The target is a metal-binding protein from Alphaproteobacteria, possibly a single domain of it. The site is a largely helical surface with adjoining loops and many charged side chains, and the binder is an antibody Fv.

Target sequence: MADASAPVELLVCTTCRAGQPTDAEGPRPGTQLFDALGASDLPDNVTIKGVECFSNCDFGCSITVRGGDERWTYVYGNFTGADDAELVADGITKYAATADGLVPWRERSTHFRKNCIARIPPLEIPE

Starting design: VH: EVQLQQSGAELVRPGALVKLSCKASGFTFARSFIHWVKQRPEQGLELIGWILPGVSITIYDPKFQDKASITADTSSNTAYLQLSSLTSEDTAVYYCARYRFMRFDYWGQGTTLTVSS VL: DIKMTQSPSSMSASLGESVTITCKASRDIDDQLSWYQQKPWKSPKTLIYYASTLKDGVPSRFSGSGSGQDYSLTISSLESDDTATYYCLQNYKSPRTFGSGTKLELK

All structures and binding outcomes here are computed predictions, not experimental measurements. Binder residues are marked VH or VL, and unmarked residues belong to the target. Numbering runs sequentially along each chain rather than following an antibody scheme.

## Design 1

Q: VH Val55 rests against Ala39, while VL Asp30 hydrogen-bonds to Thr110 and forms a salt bridge with Arg113. Should I worry that VH V55I/VL D30G might wreck binding?

A: No, predicted binding improves greatly, and both mutations are kept. The larger VH Ile55 reaches Asp35 as well as Ala39. VL Gly30 bonds to Thr110 through its backbone, VL Asp31 takes over the Arg113 bridge, and VL Asp28 gains one to Lys114. Glycine may let the loop settle more favorably, though either mutation could account for the gain.

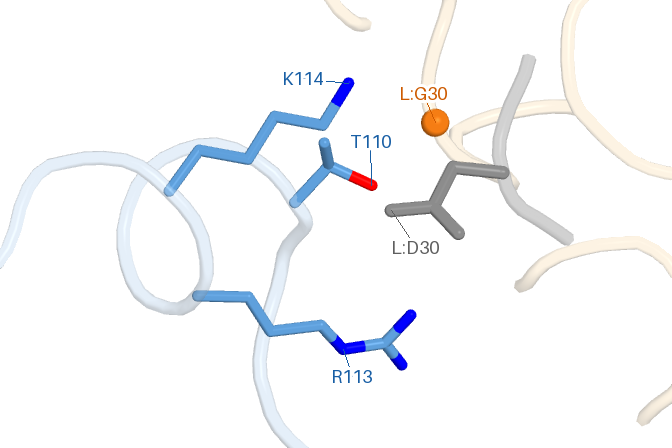
VL D30G with Thr110, Arg113 and Lys114, showing the old side chain in gray, the new residue in orange and the target in blue. Throughout, dashed lines are the polar contacts of just the one model drawn; the text follows the consensus of the predictions, so the two can differ.

## Design 2

Q: VH Phe33 lies against Ser40, Ala85 and Glu86. Would VH F33I make the binder better?

A: Probably not; predicted binding is far worse. VH Ile33 only grazes Glu86, so a short, branched side chain seems unable to cover the surface that the ring spans.

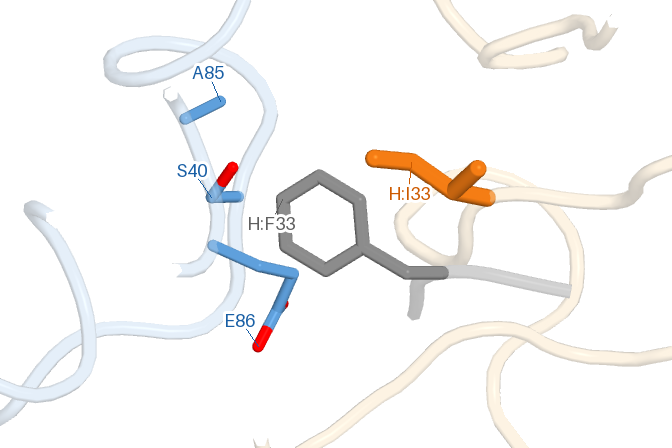
VH F33I with Ser40, Ala85 and Glu86.

## Design 3

Q: VL Gln32 touches Ser109 and Thr110 and bonds to the latter's backbone. Does VL Q32D improve binding?

A: Yes, an improvement is predicted, and this becomes the best design so far. VL Asp32 hydrogen-bonds to both the backbone and side chain of Thr110. The backbones of VL Ile29 and VL Asp31 also bond to Thr110, replacing that of VL Gly30. The short carboxylate probably helps gather the loop around this threonine.

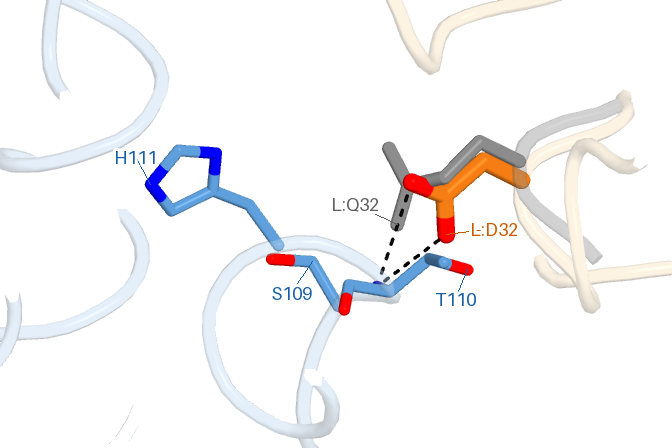
VL Q32D with Ser109, Thr110 and His111.

## Design 4

Q: VH Tyr99 contacts Glu86, and VL Ser94 hydrogen-bonds to Asp83. Is there reason to fear losing both hydroxyls in VH Y99F/VL S94A?

A: No, modelled binding stays about the same, and the pair is not kept. Both replacements still touch their partners, and VL Lys93 gains a hydrogen bond to His111. The serine's bond may be worth little, or its loss may be offset.

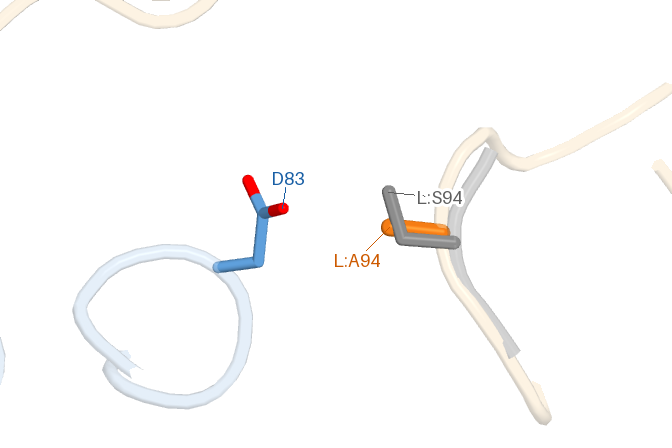
VL S94A beside Asp83.

## Design 5

Q: VH Phe33 covers Ser40, Ala85 and Glu86, and the VL Ile29 backbone bonds to Thr110. Would VH F33R/VL I29L make a better binder?

A: Probably not; the prediction is essentially unchanged, so neither is retained. VH Arg33 forms a salt bridge with Asp83, which VH Trp50 now also engages. Meanwhile, VL Leu29 and VL Asp32 lack the earlier hydrogen bonds to Thr110. Gains on one side may cancel losses on the other.

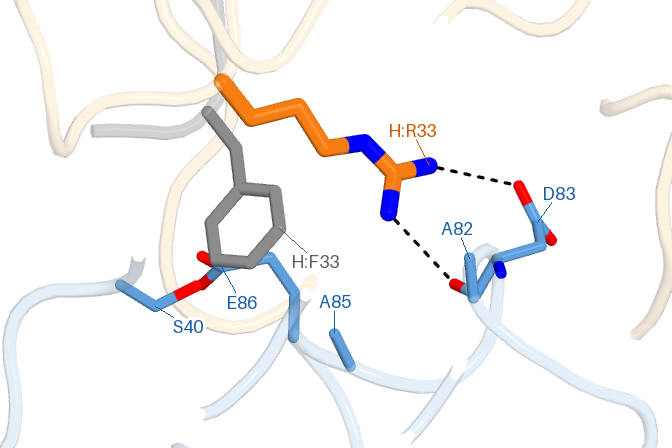
VH F33R with Ser40, Ala82, Asp83, Ala85 and Glu86.

## Design 6

Q: The VL Ser94 side chain sits against Asp83, within hydrogen-bonding reach. Is VL S94D an improvement?

A: No, it is a predicted regression. VL Asp94 puts a negative charge next to Asp83, probably turning an attraction into a repulsion.

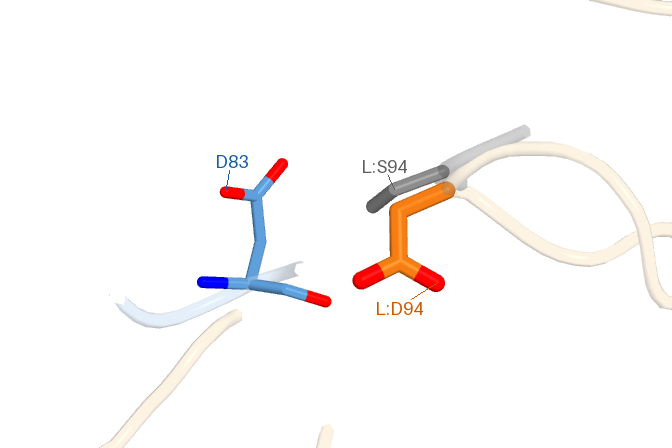
VL S94D beside Asp83.

## Design 7

Q: VL Asp32 holds Thr110 by its backbone and side chain. Should a change as small as VL D32N worry me?

A: Yes, binding is predicted to worsen sharply. No reliable bound arrangement emerges, so there are no new contacts to inspect. Asparagine swaps an accepting oxygen for a donating NH2 and removes the charge, which may disrupt the Thr110 network. Neutral glutamine was tolerated here earlier, so charge alone is an incomplete explanation.

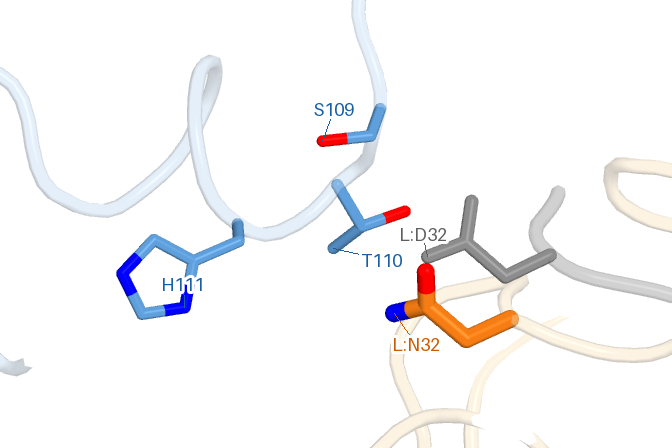
VL D32N with Ser109, Thr110 and His111.

## Design 8

Q: VH Phe33 spans Ser40, Ala85 and Glu86, while VL Gly30 now only brushes Thr110. Would VH F33M/VL G30E help?

A: Probably not; computed binding is much worse. VH Met33 keeps Ala85 and Glu86 but misses Ser40. VL Glu30 engages Thr110, while VL Asp31 loses its links to Thr110 and Arg113. Losing the ring, disturbing the loop or both could be responsible.

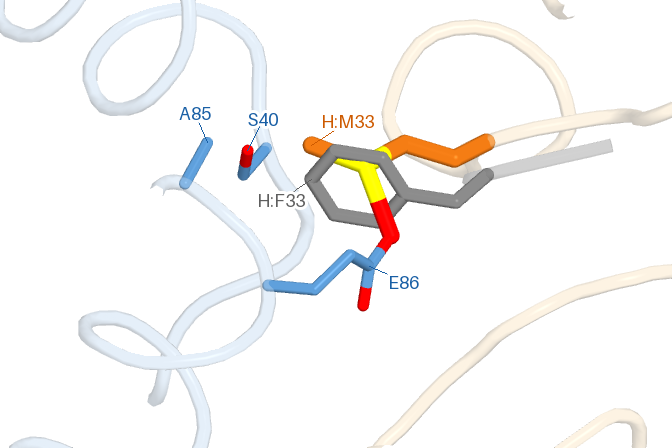
VH F33M with Ser40, Ala85 and Glu86.

## Design 9

Q: VH Phe101 leans on Thr93, and VL Ser94 bonds to Asp83. Does VH F101I/VL S94N improve binding?

A: No, predicted binding declines. VL Asn94 bonds to both the backbone and side chain of Asp83, but VH Ile101 leaves Thr93 and only skims Asp90 and Lys94. Neighboring VH Met102 loses Leu87. The lost packing may outweigh the added hydrogen bonding, although neither mutation is tested alone.

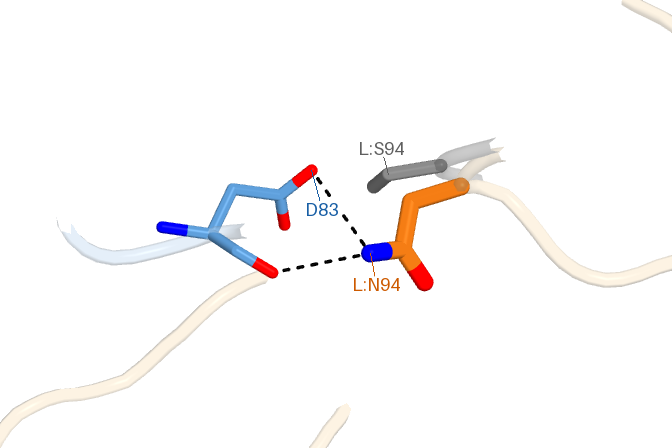
VL S94N beside Asp83.

## Design 10

Q: VH Ile59 scarcely reaches Asp83. Should I be concerned about the extra bulk of VH I59F?

A: No, it is predicted to leave binding about as it was, and it is not adopted. VH Phe59 and VH Trp50 both settle against Asp83, but aromatic contact with a carboxylate probably offers little.

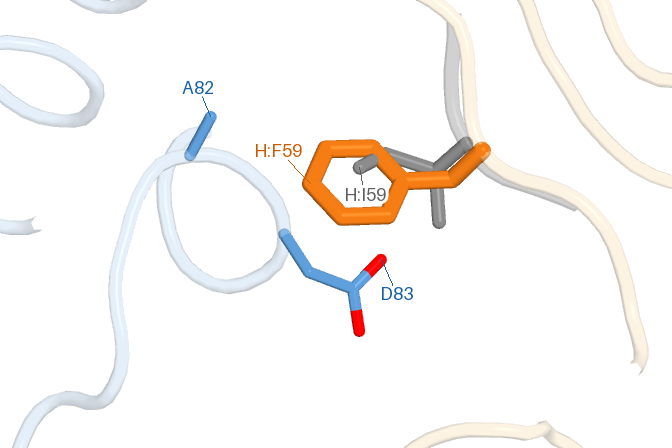
VH I59F with Ala82 and Asp83.

## Design 11

Q: VH Tyr99 rests on Glu86, which VL Arg96 touches only lightly. Would VH Y99N/VL R96V make the binder better?

A: Probably not; modelled binding looks unchanged, and the pair is set aside. VH Asn99 still meets Glu86, joined by VH Met102, while VL Val96 makes no lasting contact. Neither original side chain appears essential in this setting.

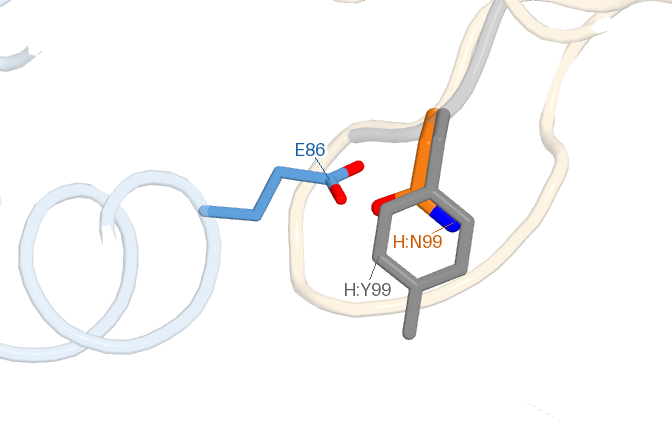
VH Y99N beside Glu86.

## Design 12

Q: VH Ile57 touches Ala36, and VL Ser94 bonds to Asp83. Does VH I57M/VL S94N represent an improvement?

A: Yes, predicted binding improves, and both mutations enter the best design so far. The long, flexible VH Met57 reaches Gln32, Ala36 and Ala82. VL Asn94 bonds to Asp84 and the Asp83 backbone, and VH Trp50 gains a bond to Asp83. Broader packing and added hydrogen bonds may both help, but design 9 shows that VL S94N does not guarantee a gain.

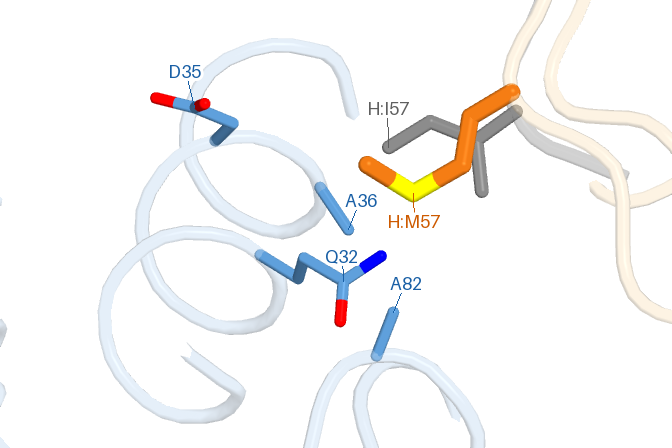
VH I57M with Gln32, Asp35, Ala36 and Ala82.

## Design 13

Q: VL Arg96 now makes only glancing contact with Asp83. Need I worry about VL R96D?

A: Yes, predicted binding falls steeply, and the complex has no dependable modelled arrangement. Valine was tolerated here in design 11, so the likelier problem is the new negative charge near Asp83 and Glu86 rather than the missing arginine.

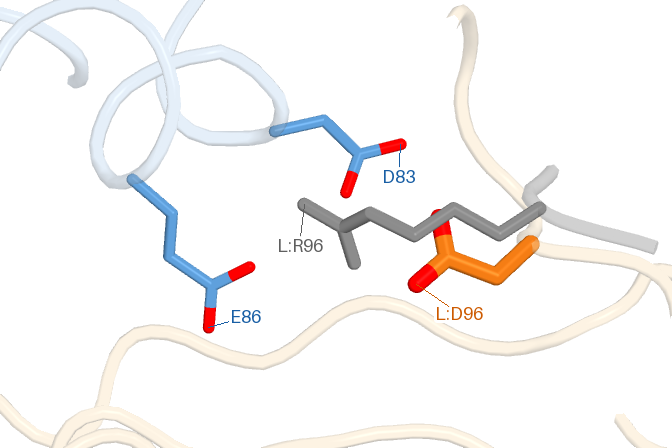
VL R96D laid onto the earlier design's pose, with Asp83 and Glu86.

## Design 14

Q: Neither VH Gly54 nor VL Thr53 consistently touches the target. Would VH G54A/VL T53S improve the binder?

A: Probably not; computed binding is about the same, and neither is kept. VH Ala54 just reaches Ala39 and VL Ser53 stays clear, so these small changes are probably too peripheral to matter.

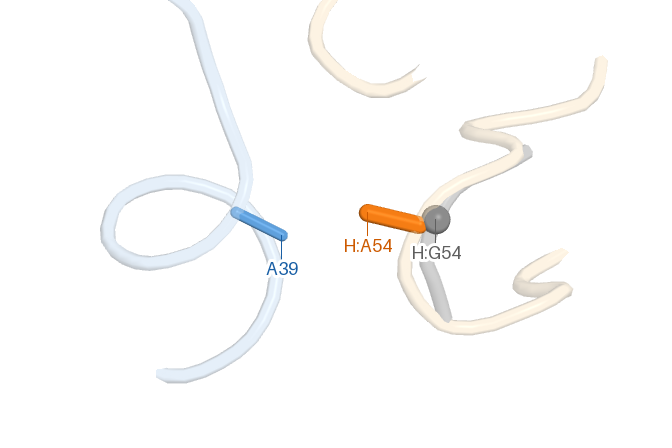
VH G54A beside Ala39.

## Design 15

Q: VL Asp31 forms a salt bridge with Arg113, and its backbone bonds to Thr110. Is VL D31N an improvement?

A: No; predicted binding is neither better nor worse, so the aspartate stays. VL Asn31 keeps the backbone bond, lies against Arg113, and adds hydrogen bonds to Thr110 and the backbones of Arg106 and Arg108. These plausibly compensate for the lost salt bridge.

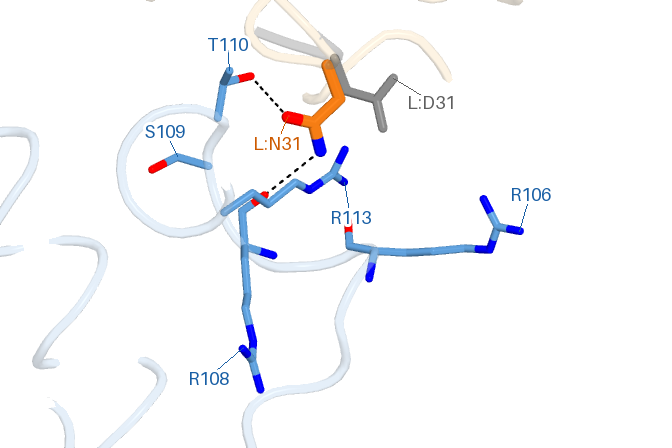
VL D31N with Arg106, Arg108, Ser109, Thr110 and Arg113.

## What the predictions favor

The best overall is design 12, which carries VH V55I/I57M and VL D30G/Q32D/S94N. It is predicted to bind far better than the start, with a confidently modelled interface.

Final design: VH: EVQLQQSGAELVRPGALVKLSCKASGFTFARSFIHWVKQRPEQGLELIGWILPGISMTIYDPKFQDKASITADTSSNTAYLQLSSLTSEDTAVYYCARYRFMRFDYWGQGTTLTVSS VL: DIKMTQSPSSMSASLGESVTITCKASRDIGDDLSWYQQKPWKSPKTLIYYASTLKDGVPSRFSGSGSGQDYSLTISSLESDDTATYYCLQNYKNPRTFGSGTKLELK

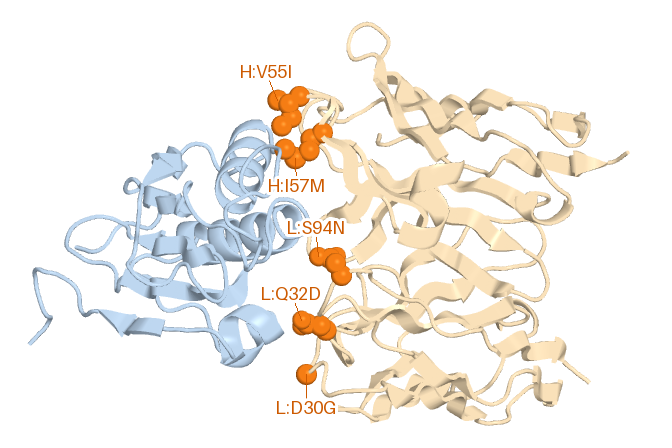
The final complex, with the target in pale blue, the binder in pale orange and the side chains that differ from the start as orange spheres.

Around Thr110, the predictions favor a loop rich in hydrogen bonds, with VL Asp32 the best-supported choice. Glycine at VL 30 accompanies the largest gain, though its own contribution is not isolated. VL Asp28 and VL Asp31 pair with Lys114 and Arg113, and asparagine serves about equally well at VL 31.

Across Ala36, Ala39, Ala82 and Ala85, they favor broad hydrophobic coverage from VH Phe33, VH Leu52, VH Ile55 and VH Met57. Nearby, VH Arg31 and VH Arg100 engage Asp41, though neither is varied. At Asp83 and Asp84, neutral hydrogen-bonding side chains such as VL Asn94 and VH Trp50 fit well.

The predictions argue against aspartate at VL 94 or VL 96, facing the target's acidic patch, and against asparagine at VL 32 or isoleucine at VH 33. More tentatively, they favor keeping the aromatic ring at VH 101.